# Antibody mutations at the interface with a Segatella copri DUF4248 domain-containing protein

Target sequence: MEQNKDNFKIREYGRMELAAKYCNCIMPESVWKKFRRWMHLYPGLMEQLAAIGYTERSRSFTPAQVRLIVDALGEP

Starting Fv (VH and VL, each numbered sequentially): VH: QVQLQESGPGLVAPSQSLSITCTVSGFSLTDKSVNWVRQPPGKGLEWLGMIRSDGSTNYNSALKSRLSISKDNSKSQVFLKMNSLHTDDTARYYCARLVRRALDYWGQGTTLTVSS VL: DIVLTQSPASLSASVGETVTITCRASGNVIIRLAWYQQKQGKSPQLLVYYAEILEDGVPSRFSGSGSGTQYSLKINSLQPDDFGSYYCQHDDNYVVTFGGGTKLEIK

All structures and binding outcomes were predicted by computation, and none was tested experimentally.

## CDR-L1 and the heavy-chain loops

Candidate 1 combined VH p.Ser28Ile and p.Val99Gln with VL p.Ile30Tyr and p.Arg32Lys, and was a poorer predicted binder than the starting template. VL Lys32 still lay against target Tyr42 but lacked arginine's hydrogen bonds to that residue and the Asp71 backbone. VL Tyr30 preserved its predecessor's contacts, VH Ile28 only grazed the target, and VH Gln99 gained a bond to the target Pro76 backbone. No single cause was isolated.

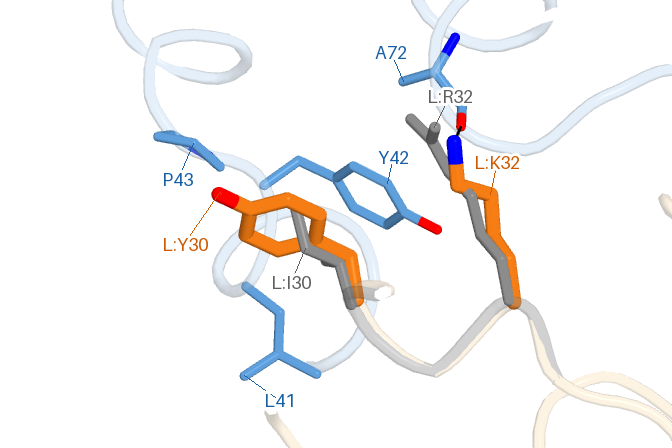
VL p.Ile30Tyr and p.Arg32Lys near target Tyr42 and Pro43, with old side chains gray (overlaid on the new pose), new ones orange and target residues blue. Throughout, dashed lines are the polar contacts of just the one model drawn; the discussion ignores those that don't recur across predictions.

Candidate 2 carried VH p.Arg100Tyr and p.Arg101Leu with VL p.Arg32Leu and p.Tyr49Ile. Predicted affinity was far lower. It could not be placed reliably on the target, so its contacts were unknown. All four replaced residues had touched the target, including VH Arg101 and VL Arg32, which both bonded to the target Asp71 backbone.

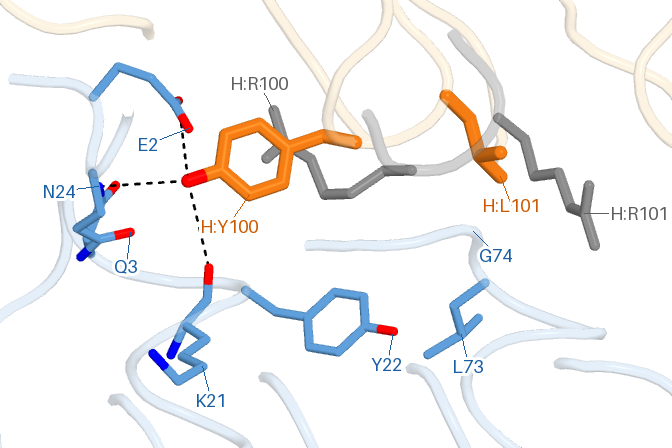
VH p.Arg100Tyr and p.Arg101Leu with target Tyr22, Leu73 and Gly74.

Candidate 3, with VH p.Thr30Ser, p.Asp31Ser and p.Asp54Glu plus VL p.Arg32Asn, was a better predicted binder and became the template. In a shifted pose, VH Ser30 hydrogen-bonded to target Asn7 and VH Ser28 to the target Asn4 backbone. Removing the VH Asp31 charge may have eased the approach to target Asp6. VH Glu54 made no stable contact, and VL Asn32 gave up arginine's hydrogen bonds, showing that these were dispensable in this combination.

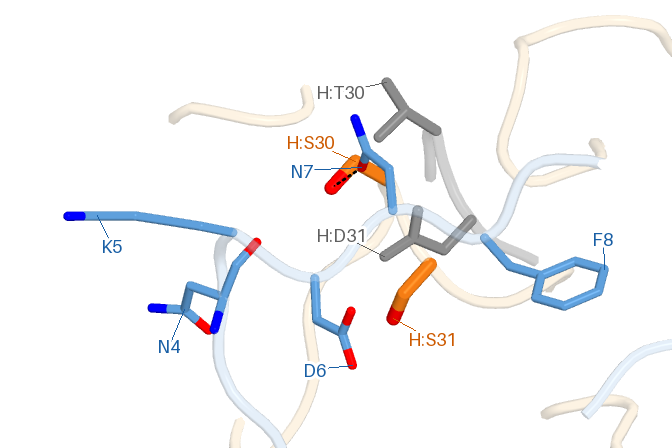
VH p.Thr30Ser and p.Asp31Ser beside target Asn4 through Phe8.

## CDR-L2 and CDR-H3

Candidate 4 introduced VL p.Ile53Val alone. Predicted affinity was higher, and the mutation was carried forward. Isoleucine had touched target Arg37, Trp38 and Leu41, whereas valine touched only Trp38. The smaller side chain may have let the Fv settle differently: the pose moved, exchanging the VH bonds to target Asn4 and Asn7 for a VH Ser31 bond and a VH Arg97 salt bridge to target Asp6.

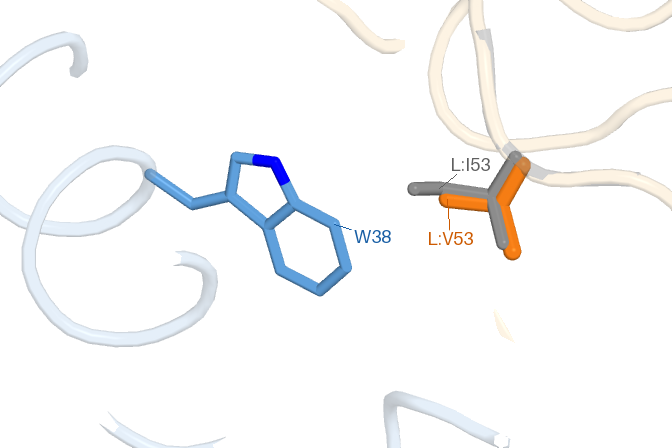
VL p.Ile53Val at target Trp38, with the old binder overlaid on the new pose.

Candidate 5, VH p.Arg101Ile, was a much poorer predicted binder. Arginine had hydrogen-bonded to the backbone of target Asp71 and Ala72 while resting against Leu73 and Gly74. Isoleucine only brushed the latter pair, and the pose shifted. This helix end probably needs a donor for its exposed carbonyls, which a hydrocarbon side chain cannot supply.

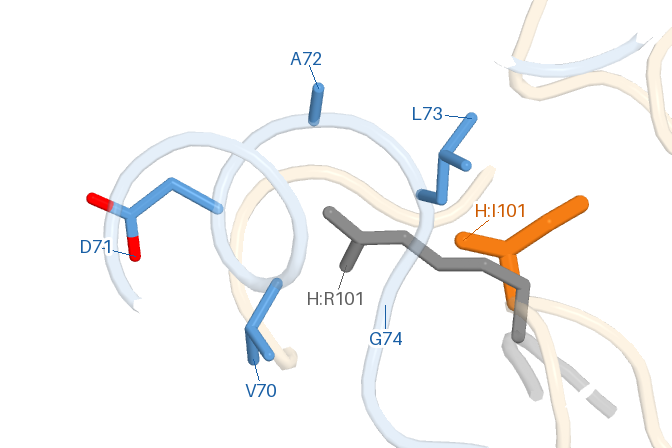
VH p.Arg101Ile beside target Val70 through Gly74.

Candidate 6 combined VH p.Arg101His with VL p.Ile30Arg and p.Glu52Gln. It had higher predicted affinity and replaced the template. VH His101 kept both backbone bonds and added one to target Gly74. VL Arg30 lay against target Tyr42 and Pro43, while VL Gln52 traded a salt bridge with target Arg37 for contact with Leu41. As the pose shifted, VH Arg52 paired with target Glu75 and VH Arg100 bonded to the target Tyr22 backbone. The gain could not be assigned to one mutation.

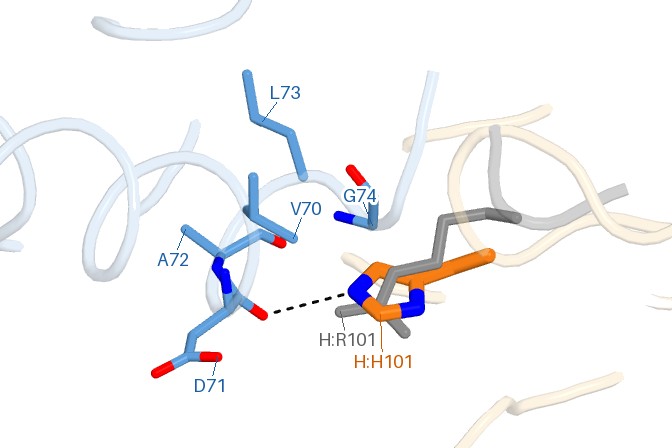
VH p.Arg101His beside target Asp71, Ala72, Leu73 and Gly74.

With VH p.Val99His and p.Arg100Met plus VL p.Gln52Trp, candidate 7 had far lower predicted affinity. VH Met100 retained contact with target Tyr22 and Trp38 but lost arginine's hydrogen bonds to the Tyr22 and Glu75 backbones, a plausible cost. VH His99 took over bonding to Tyr22, and VL Trp52 still touched target Leu41. VL Asn32 also lost its bond to target Ala72.

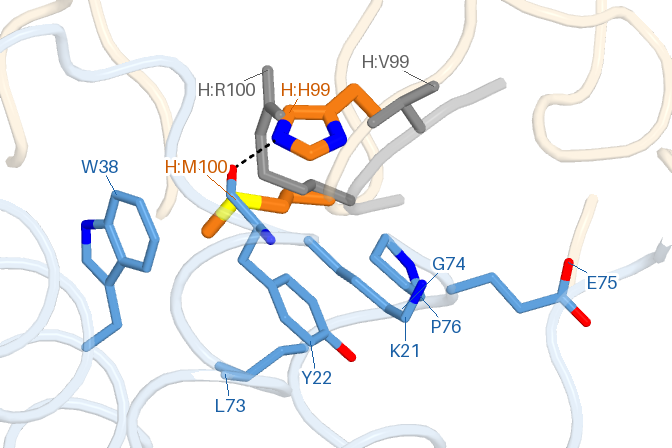
VH p.Val99His and p.Arg100Met among target Tyr22, Trp38, Glu75 and Pro76.

Candidate 8 carried VH p.Ser31Asp and p.His101Arg with VL p.Arg30Gly, and was a far poorer predicted binder. Lacking a side chain, VL Gly30 left target Tyr42 and Pro43. VH Arg101 bonded to target Val70 and Asp71 but not Ala72 or Gly74, and VH Asp31 only grazed target Pro76.

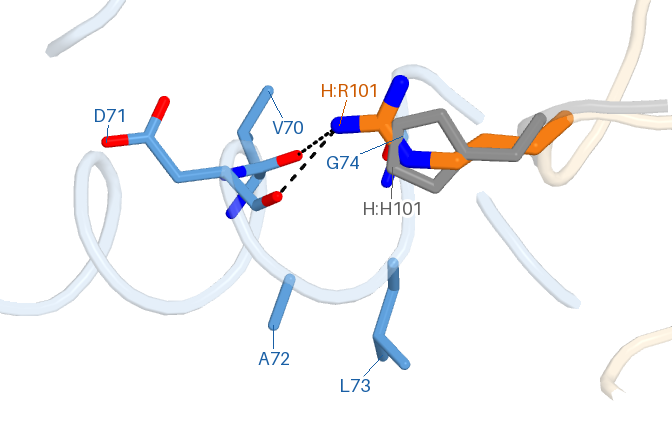
VH p.His101Arg next to target Val70 through Gly74.

Candidate 9 comprised VH p.Ser30Thr, p.Ser31Asp, p.Val99Ile and p.His101Arg. Predicted affinity was essentially unchanged, and the template stayed. VH Thr30 lost the bond to target Asn7, VH Ile99 moved from target Pro76 to Tyr22, and VH Arg101 bonded to target Asp71 and Ala72. Since Asp31 and Arg101 were tolerated here, VL Gly30 was the likelier liability in candidate 8.

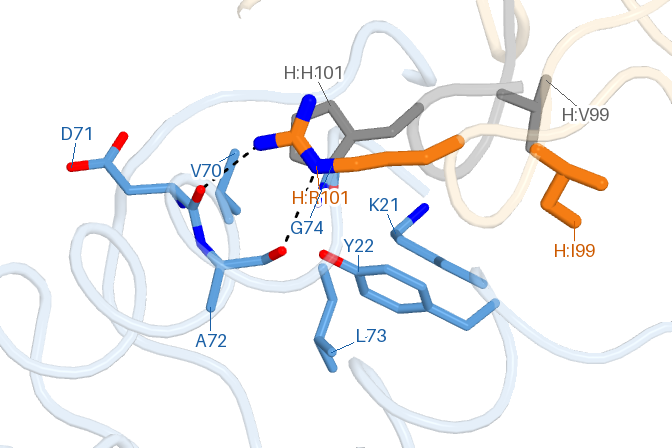
VH p.Val99Ile and p.His101Arg near target Tyr22 and Val70 through Gly74.

## The surface around target Trp38

Candidate 10, bearing VH p.Ser30Leu and VL p.Arg30Lys, p.Tyr49Glu and p.Val53Leu, had much lower predicted affinity. VL Glu49 lost tyrosine's contact with target Trp38, whose indole probably suits an aromatic neighbor better than a carboxylate. VL Leu53 kept its Trp38 contact, but VL Lys30 no longer reached target Pro43 and VH Leu30 could not bond to target Asn7, so the cost may have been shared.

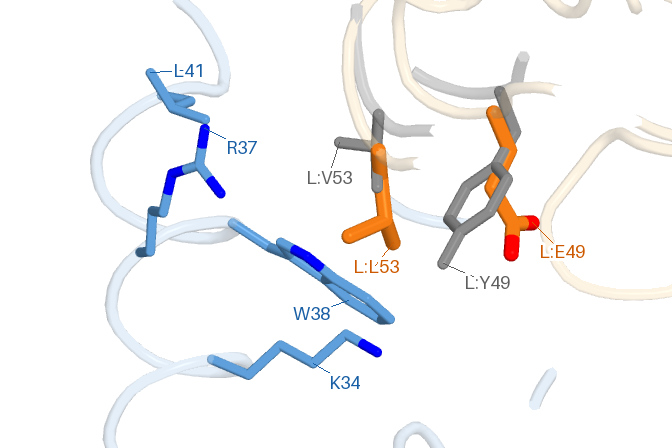
VL p.Tyr49Glu and p.Val53Leu facing target Lys34, Arg37, Trp38 and Leu41.

Candidate 11, VL p.Tyr50Trp, was a comparable predicted binder and was not kept. Tryptophan preserved tyrosine's contacts with target Trp38 and Leu73, including the Leu73 backbone bond, and also reached Tyr22. That gain may have been offset by VH Arg100 losing target Tyr22 and VH Arg52 losing its salt bridge.

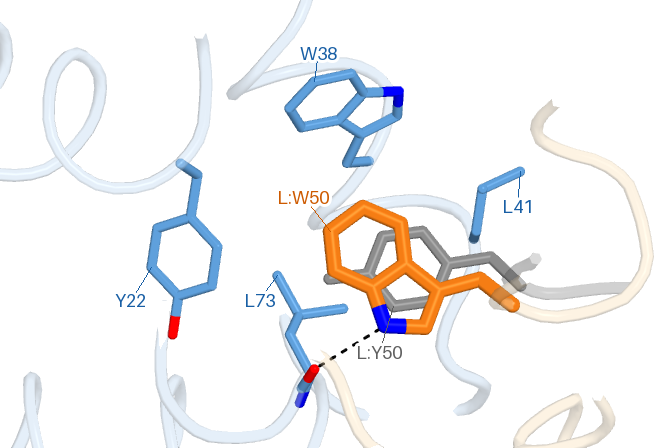
VL p.Tyr50Trp among target Tyr22, Trp38, Leu41 and Leu73.

Candidate 12 joined VH p.Ser31Asn to VL p.Gln52Ser and p.Val53Asp. Predicted affinity barely changed, leaving the template in place. VL Asp53 formed a salt bridge with target Arg37 and a hydrogen bond with Trp38, and VH Asn31 bonded to the target Asp6 backbone. VL Ser52 lost target Leu41. The new polar contacts may only have repaid that loss and the cost of shedding water.

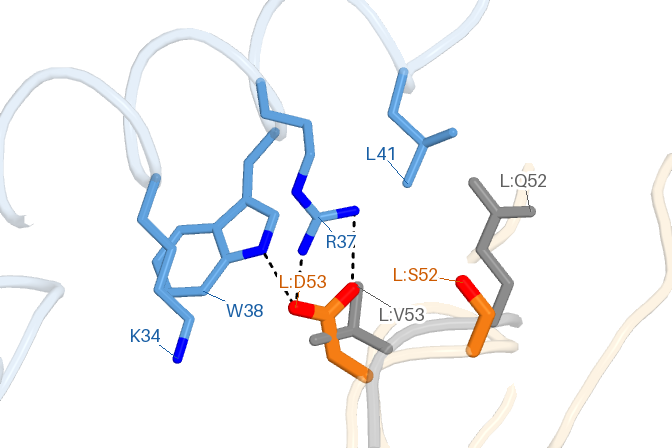
VL p.Gln52Ser and p.Val53Asp near target Arg37, Trp38 and Leu41.

## The target's C-terminal end

Candidate 13 carried VH p.Arg52Lys, p.Asn58Ser, p.His101Arg and p.Ala102Met. Its predicted affinity was similar to that of the template, which was retained. VH Lys52 lost the salt bridge to target Glu75, VH Arg101 bonded only to target Asp71, and VH positions 58 and 102 stayed off the target. The contacts did not explain why these losses were tolerated.

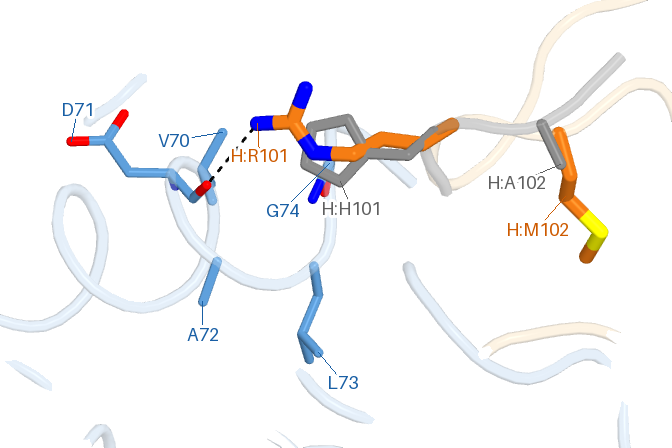
VH p.His101Arg and p.Ala102Met near target Val70 through Gly74.

Candidate 14, with VH p.Ser31Asp, p.Arg52Lys, p.Asn58Ser and p.His101Arg, was a poorer predicted binder. VH Arg101 bonded to target Asp71 and Ala72, but the salt bridge was again absent, and VH Lys32 and Arg100 lost their bonds to the target Pro76 and Glu75 backbones. VH Asp31 made only glancing contact and, given candidate 9, was unlikely to be the sole cause.

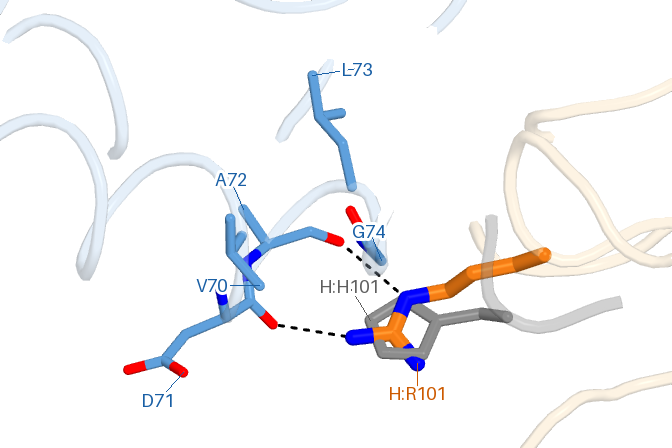
VH p.His101Arg alongside target Asp71, Ala72, Leu73 and Gly74.

## The light chain around target Tyr42

In candidate 15, VL p.Arg30Asp lowered predicted affinity. Aspartate touched target Tyr42 but not Pro43, and VL Asn32 lost its bond to target Ala72. Reach or hydrocarbon surface may matter more here than positive charge, since lysine had also missed Pro43 whereas isoleucine and tyrosine contacted it.

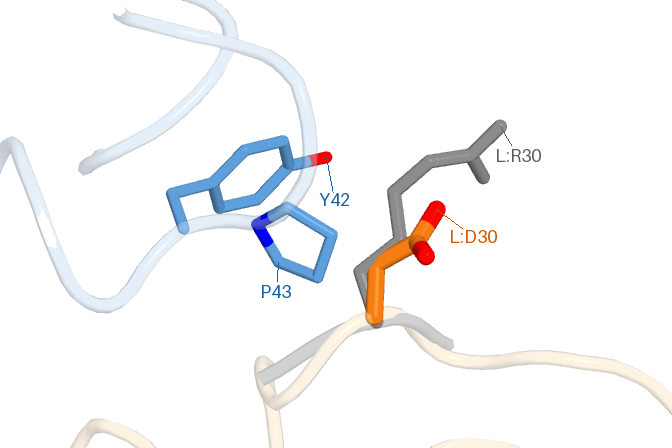
VL p.Arg30Asp beside target Tyr42 and Pro43.

Candidate 16, VL p.Tyr50Ser, was a poorer predicted binder. Serine hydrogen-bonded to target Trp38 and Tyr42 but lost both the packing and the backbone bond at Leu73. Together with the tolerated tryptophan, this suggested a need for a large ring spanning Trp38 and Leu73.

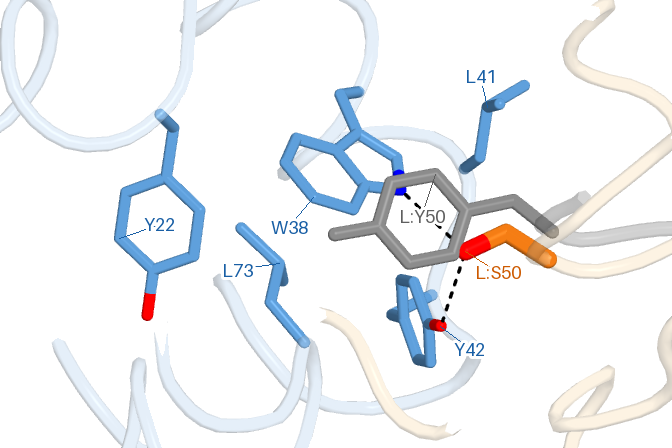
VL p.Tyr50Ser among target Trp38, Tyr42 and Leu73.

## The resulting interface

Candidate 6 was the best overall, a far better predicted binder than the starting Fv, with a confidently modelled interface. It carried VH p.Thr30Ser, p.Asp31Ser, p.Asp54Glu and p.Arg101His, and VL p.Ile30Arg, p.Arg32Asn, p.Glu52Gln and p.Ile53Val.

Its sequence: VH: QVQLQESGPGLVAPSQSLSITCTVSGFSLSSKSVNWVRQPPGKGLEWLGMIRSEGSTNYNSALKSRLSISKDNSKSQVFLKMNSLHTDDTARYYCARLVRHALDYWGQGTTLTVSS VL: DIVLTQSPASLSASVGETVTITCRASGNVRINLAWYQQKQGKSPQLLVYYAQVLEDGVPSRFSGSGSGTQYSLKINSLQPDDFGSYYCQHDDNYVVTFGGGTKLEIK

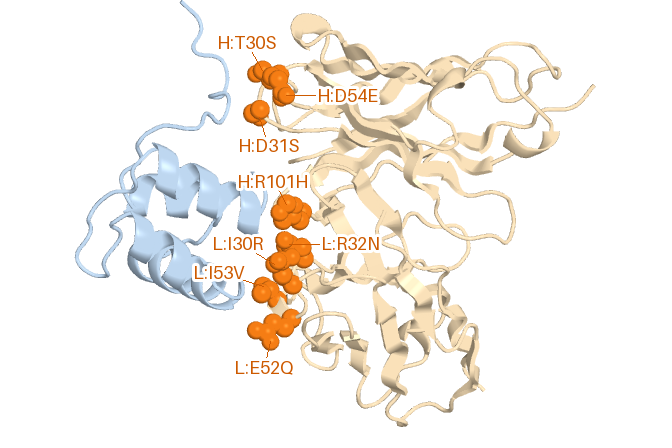
The final complex, with the target pale blue, the binder pale orange and side chains differing from the start as orange spheres.

The predictions favored hydrogen bonding to the target backbone from Asp71 to Pro76, with histidine or arginine at VH 101, supported by VH Arg100, VH Lys32 and VL Asn32. Around target Trp38 and Leu73, they favored aromatics at VL 49 and 50, with valine preferred to isoleucine at VL 53. VL 30 was best served by a side chain covering both target Tyr42 and Pro43. With less certainty, small polar residues at VH 30 and 31 suited the target's N-terminal loop.

The predictions disfavored an aliphatic residue at VH 101, serine at VL 50 and aspartate at VL 30. Combinations that replaced VH Arg100 or VL Tyr49, or put glycine at VL 30, also fared badly. Additional polar contacts did not reliably raise predicted affinity when packing was sacrificed.